# Fitting a nanobody to Paraferrimonas flavodoxin

The binder covers a largely acidic surface of flavodoxin from Paraferrimonas: one face of a helix near the N-terminus, the strand beside it, and part of a helix near the C-terminus.

Target sequence: MNRVTLVYGTVYGSAESVAESLEAYFIEQGLTTSLIEEATIDDITQLSPQEDLLIVITSTTGQGDLPETIYPLHQQLSEQFPLLNGLPFKVVALGDSSYTDSYCGAGQKMQTLLEELQGKPLSSMLAIDSLETMEPEQDALAWAQSFIEQRHDASVA

The binder is a 119-residue nanobody, which starts as: QVQLVESGGGLVQPGGSLRLSCAASGFTLSKSGNYWVRQAPGKGPEWLSHMLSSSGYTKYTDSVKGRFTISRDNAKNTLYLQMNSLKPDDTAVYYCVAVLHRRISLIYWGQGTQVTVSS

Predicted structure:
Amino acid sequence: MNRVTLVYGTVYGSAESVAESLEAYFIEQGLTTSLIEEATIDDITQLSPQEDLLIVITSTTGQGDLPETIYPLHQQLSEQFPLLNGLPFKVVALGDSSYTDSYCGAGQKMQTLLEELQGKPLSSMLAIDSLETMEPEQDALAWAQSFIEQRHDASVA
Amino acid sequence: QVQLVESGGGLVQPGGSLRLSCAASGFTLSKSGNYWVRQAPGKGPEWLSHMLSSSGYTKYTDSVKGRFTISRDNAKNTLYLQMNSLKPDDTAVYYCVAVLHRRISLIYWGQGTQVTVSS
Repeated sequence: MNRVTLVYGTVYGSAESVAESLEAYFIEQGLTTSLIEEATIDDITQLSPQEDLLIVITSTTGQGDLPETIYPLHQQLSEQFPLLNGLPFKVVALGDSSYTDSYCGAGQKMQTLLEELQGKPLSSMLAIDSLETMEPEQDALAWAQSFIEQRHDASVA
Repeated sequence: QVQLVESGGGLVQPGGSLRLSCAASGFTLSKSGNYWVRQAPGKGPEWLSHMLSSSGYTKYTDSVKGRFTISRDNAKNTLYLQMNSLKPDDTAVYYCVAVLHRRISLIYWGQGTQVTVSS
């Protein structure tokens, strides 16, 4: 894996800030990085399972709904249903746990769809709770640092 | 057309302070990710601090946290690094870096400014 593609959906900018923080980290690690606000289906289907990692960062709006900046991508993927052939992915979901029935619902929708399309999740969805932190960037970075550390250990072995 | 020019480096005694400036031209700093990176003799680059374009969120590496402060003056299109409580280990060339968010992120480096902390 040599390239990271960051796709985000946001209402108030929190998911954009998390995505940019991850972009900064992966650039520091020497990876070719893309940060895409209003991604289209082509931005996903052109990715190579051997070279690329897809990271989806999204907040949740309404009653577990996707923000407008990422909803069209989910719709295009659902309708065209392109098989991703084991494309590695990670979903980072921003939510508010006071909304127990819809907590991180947008992230869960993306996680479920990417799995149905035969994406290969790196791990379970990361859920970041706005009630527990004012700096979701730190939680996302902690995951990314752990991921890179594990990748270095695997490449040494 | 894109240019980053650092200034404000120099010789300073341990415990002293310096403020580095990075003047940007050809693009708007506030619409890019902004970074300070240093490279000490015989070492690889160390990414010290950044300020995100989207939120203004700042992060610092542990070695400078509490001593260094990143800031930006948007009217002057200039990034700053306030460096306090300087130590000999802070001796390095300091670079301003900007990341322009494209479908492949574009990374621009300044020429660097030397900081020397010595008695």

All structures and binding outcomes here come from computed models of the complex, and none is measured. Each variant is made from the best design so far, called the reference, and compared with it. Mutations are always in the binder, and numbering runs sequentially along each chain, not by an antibody scheme.

## CDR1 and CDR2 against the helices

Y57F removes the hydroxyl from a CDR2 tyrosine that rests on target E135 and E137. Does it weaken predicted binding? No, the variant does about as well, and the reference stays. F57 only grazes target S21 and Q138, which suggests that the tyrosine's contacts contribute little.

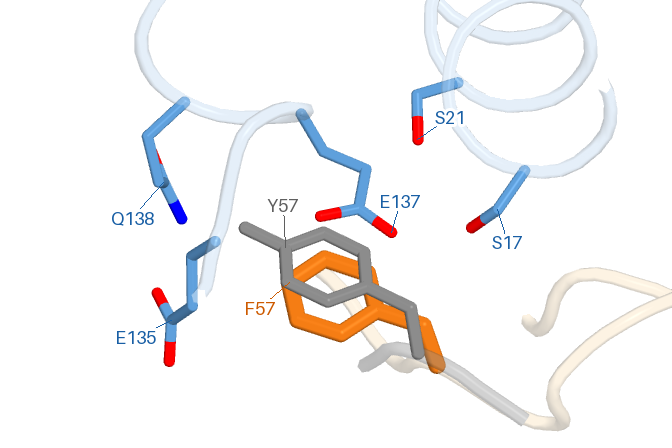
Y57F near target S17, S21, E135, E137 and Q138, with the old side chain gray, the new one orange and target residues blue. The close-ups each come from a single predicted structure, whose polar contacts are dashed; the description keeps to bonds found in a majority of the models.

Y35L puts leucine in place of a CDR1 tyrosine lying against target A24. True or false: variant and reference are predicted to bind about equally? False; the variant does worse. It has no reliable modelled placement, so one can only infer that leucine lacks the tyrosine's reach.

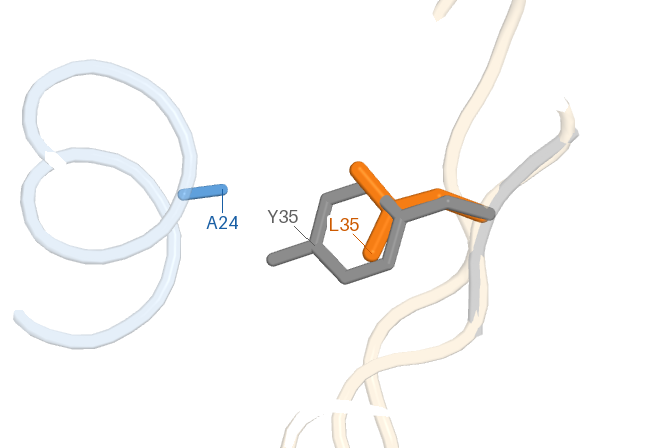
Y35L overlaid on the reference pose, with target A24.

Y35N trades the same ring over target A24 for a small amide. How does predicted binding compare? It is worse than the reference, again with an uncertain pose. Since both a nonpolar and a polar replacement fall short, the tyrosine's size or hydroxyl probably matters.

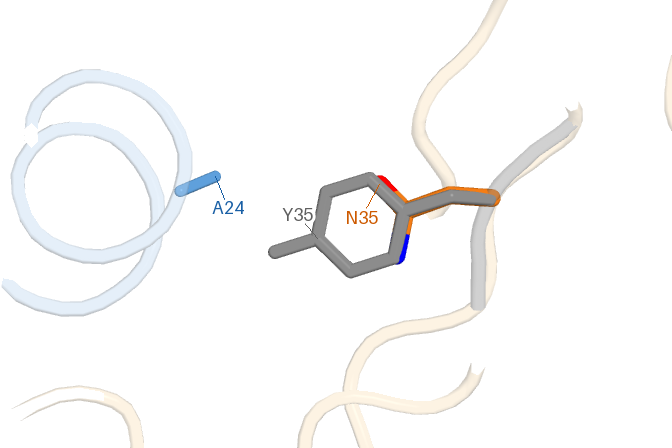
Y35N overlaid on the reference pose, beside target A24.

L52Y enlarges a CDR2 leucine nestled against target S17, E20 and S21. Is the binder expected to be less effective? Yes, and the model cannot place it with confidence. The ring may be too bulky to sit so close to the helix.

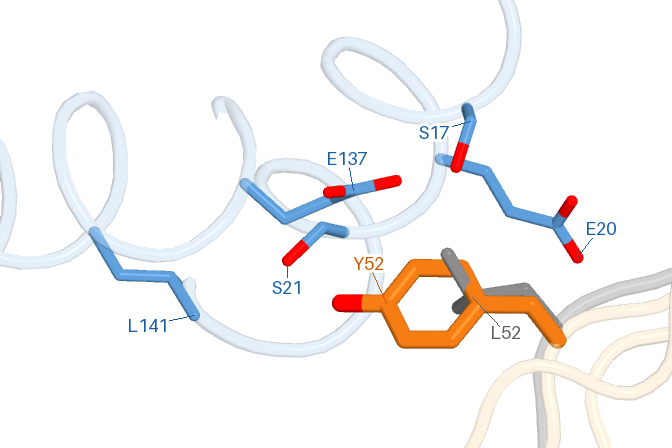
L52Y overlaid on the reference pose, with target S17, E20, S21, E137 and L141.

## CDR3 between helix and strand

S105K replaces a CDR3 serine that hydrogen-bonds to target E23 and the backbone of target T33. True or false: modelled binding stays about the same? False; it is worse, and no dependable pose emerges. Lysine complements the surface's charge, but probably cannot reproduce serine's short-range hydrogen bonds.

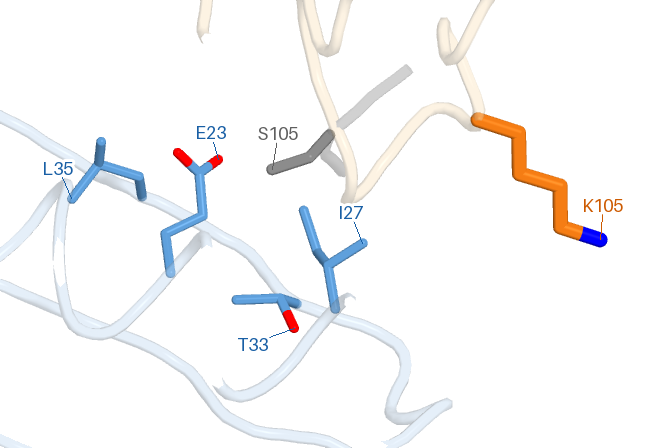
S105K overlaid on the reference pose, with target E23, I27, T33 and L35.

I107L moves the branch point of a CDR3 side chain that touches target I27. How does the variant compare? It is predicted to bind far better and becomes the reference.

L107 still touches target I27, now joined by binder Y35. Binder H50 gains a hydrogen bond to target E28, and binder R102 meets target E20, while binder S53, S54 and S55 lose some helix contacts. Leucine's shape may let the whole binder settle differently.

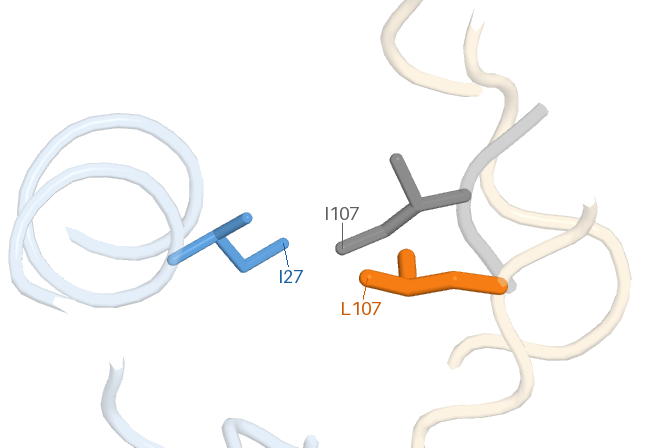
I107L with target I27.

## The face of the N-terminal helix

G33L adds a side chain in CDR1, where glycine makes no consistent target contact. Does it weaken predicted binding? No, the variant is far better and becomes the reference, carrying G33L + I107L.

L33 covers target A24, whose backbone now accepts a hydrogen bond from binder Y35. Binder S53 regains its backbone hydrogen bond to target E20, while binder R102 loses salt bridges to target E20 and E23. Leucine likely fills a gap above the small alanine.

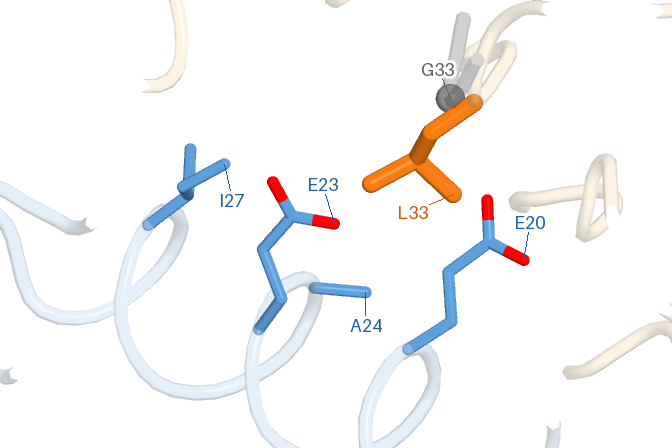
G33L with target E20, E23, A24 and I27.

L52N swaps the leucine against target S17, E20 and S21 for a polar residue of similar size. True or false: predicted binding is about equal? True, and leucine stays. N52 hydrogen-bonds to target S17 and S21 and still touches E20, but binder S54 loses its contacts with target E16 and E20. Gains and losses appear to cancel.

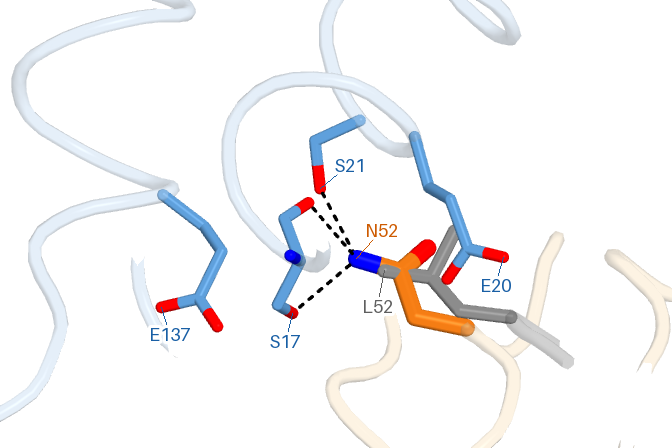
L52N with target S17, E20, S21 and E137.

L33Y puts an aromatic ring where leucine covers target A24. How does computed binding compare? It is far worse than the reference, with no trustworthy pose. The space beside the helix may be too tight for a rigid ring.

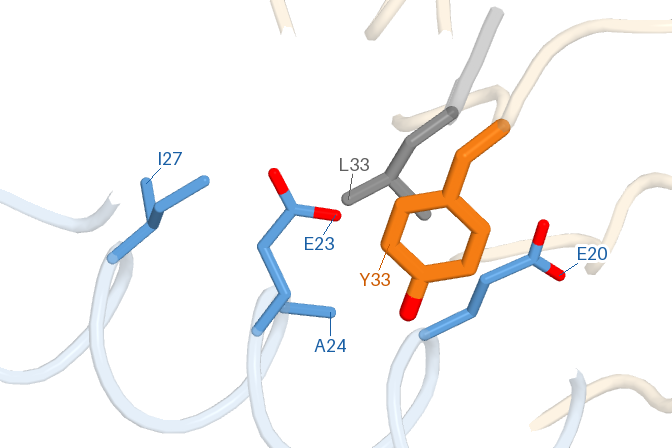
L33Y with target E20, E23, A24 and I27.

L52G removes the side chain lying on target S17, E20 and S21. Is the binder predicted to be less effective? Yes. G52 only brushes target E20, and a new hydrogen bond from binder Y35 to target E28 does not compensate. Taken with tyrosine and asparagine, this suggests that the position needs a medium-sized side chain.

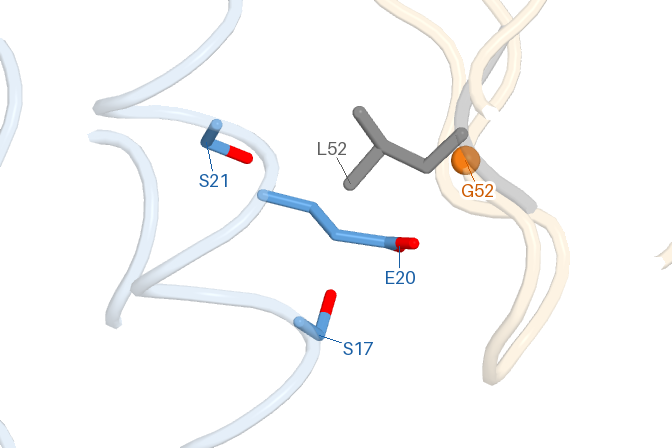
L52G with target S17, E20 and S21.

L33Q replaces the leucine on target A24 with a polar amide. True or false: the two designs are expected to bind about equally? False; the variant is far worse. Q33 touches and hydrogen-bonds to target E20 instead, and binder Y35 loses its bond to the target A24 backbone. The new polar contact seems a poor trade for nonpolar cover on the alanine.

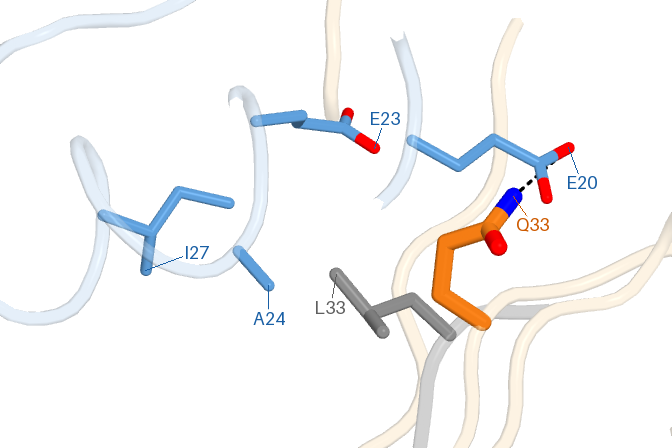
L33Q with target E20, E23, A24 and I27.

L33M exchanges the leucine on target A24 for a longer, unbranched nonpolar chain. How does it fare? Predicted binding is worse than the reference, although M33 reaches target E20 and E23 as well as A24. Keeping nonpolar cover may explain why the loss is smaller than with glutamine, while compact leucine probably fits more snugly.

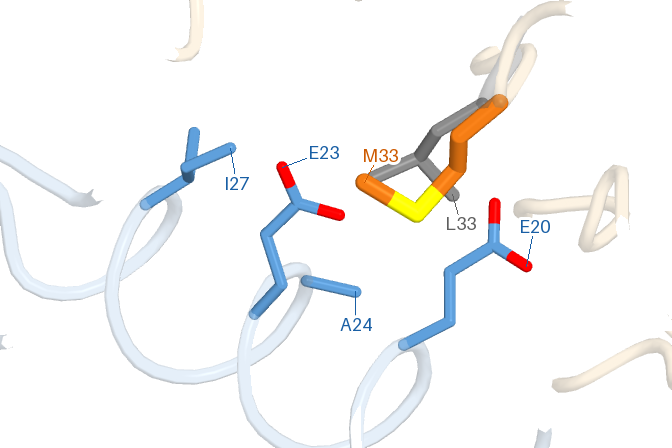
L33M with target E20, E23, A24 and I27.

L33F replaces the leucine over target A24 with a purely nonpolar ring. Does it reduce predicted binding? Yes, by a large margin, and the pose is uncertain. Both aromatic residues fare badly here, which points to ring bulk more than to tyrosine's hydroxyl.

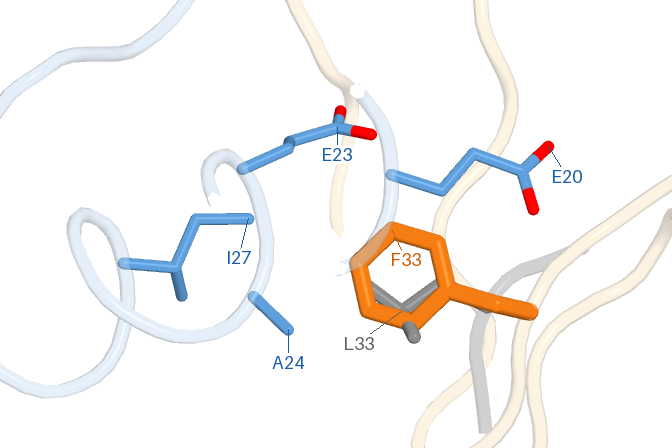
L33F with target E20, E23, A24 and I27.

## The edges of the interface

Y57L removes the CDR2 ring resting on target E135 and E137. True or false: modelled binding is about unchanged? True, and the reference keeps tyrosine. L57 retains only the contact with target E137. As with phenylalanine, the result suggests a tolerant position.

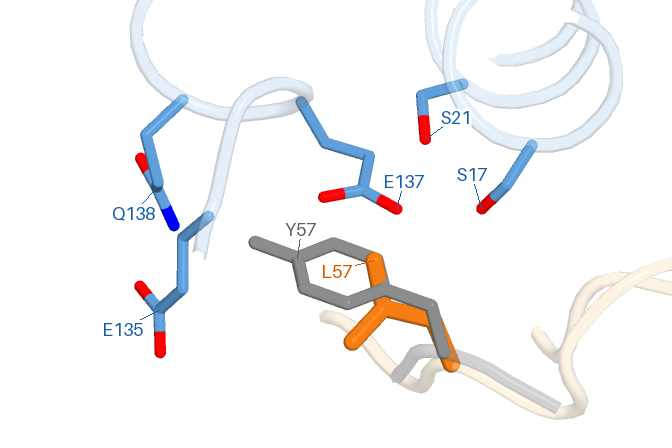
Y57L with target S17, S21, E135, E137 and Q138.

R102G removes a CDR3 arginine side chain that has no stable target contact in the reference. How does the variant compare? It is predicted to bind better and becomes the reference.

G102 forms a backbone-to-backbone hydrogen bond with target L35. Binder H101 shifts its packing from target E23 to E20, where it adds a hydrogen bond, and binder Y35 bonds to target E28. Glycine's flexibility probably lets the loop align with the strand.

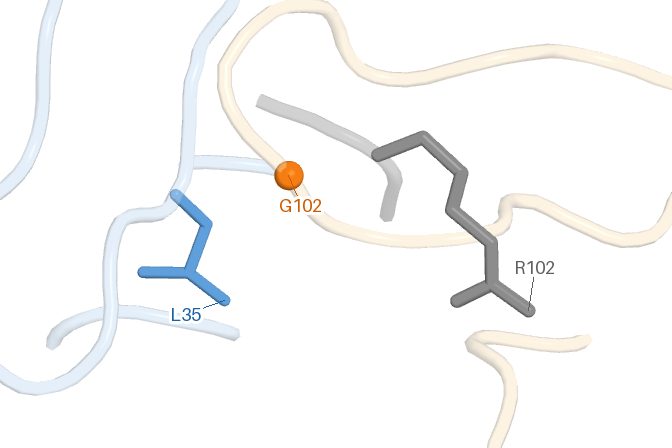
R102G with target L35.

S32V puts a branched nonpolar residue in place of a CDR1 serine that only skims target E20. Is the binder expected to be less effective? Yes, so serine stays. V32 makes the same faint contact, which leaves the loss unexplained.

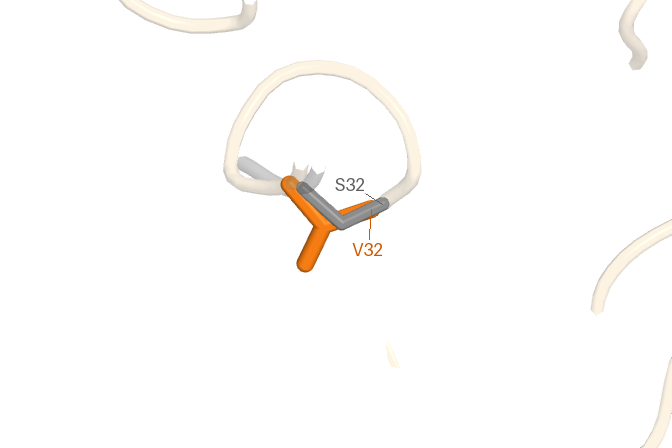
S32V, with no target residue near enough to be drawn.

## The interface as a whole

The best design carries G33L + R102G + I107L and is predicted to bind far better than the starting nanobody, with a confidently modelled interface.

Final sequence: QVQLVESGGGLVQPGGSLRLSCAASGFTLSKSLNYWVRQAPGKGPEWLSHMLSSSGYTKYTDSVKGRFTISRDNAKNTLYLQMNSLKPDDTAVYYCVAVLHGRISLLYWGQGTQVTVSS

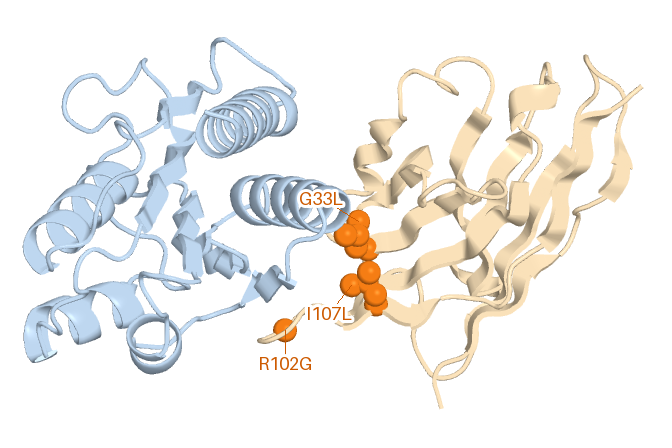
The final complex, with the target pale blue, the binder pale orange and the G33L, R102G and I107L sites as orange spheres.

The predictions favor closely fitted nonpolar cover over target A24 and I27. Leucine is the best residue tried at binder positions 33 and 107, and tyrosine at 35 supplies both packing and hydrogen bonds. Binder W47, H50 and V99 also line this patch, though they are untested.

Around that center, the models favor a medium-sized residue at binder position 52, either leucine or asparagine, with binder S53, S54 and H101 hydrogen-bonding to target E20. Along the strand, they favor glycine at binder 102 and serine at 105, which pair with the backbone of target L35 and T33, while binder R103 forms a salt bridge with target D43. Binder position 57 accepts tyrosine, phenylalanine or leucine.

In the binder, the predictions argue against aromatic rings, glutamine and, less strongly, methionine at 33. They also disfavor leucine or asparagine at 35, glycine or tyrosine at 52, and valine at 32. Although the target is acidic, positive charge is no sure gain: at binder 102 and 105, the small residue does better in the models than the basic one.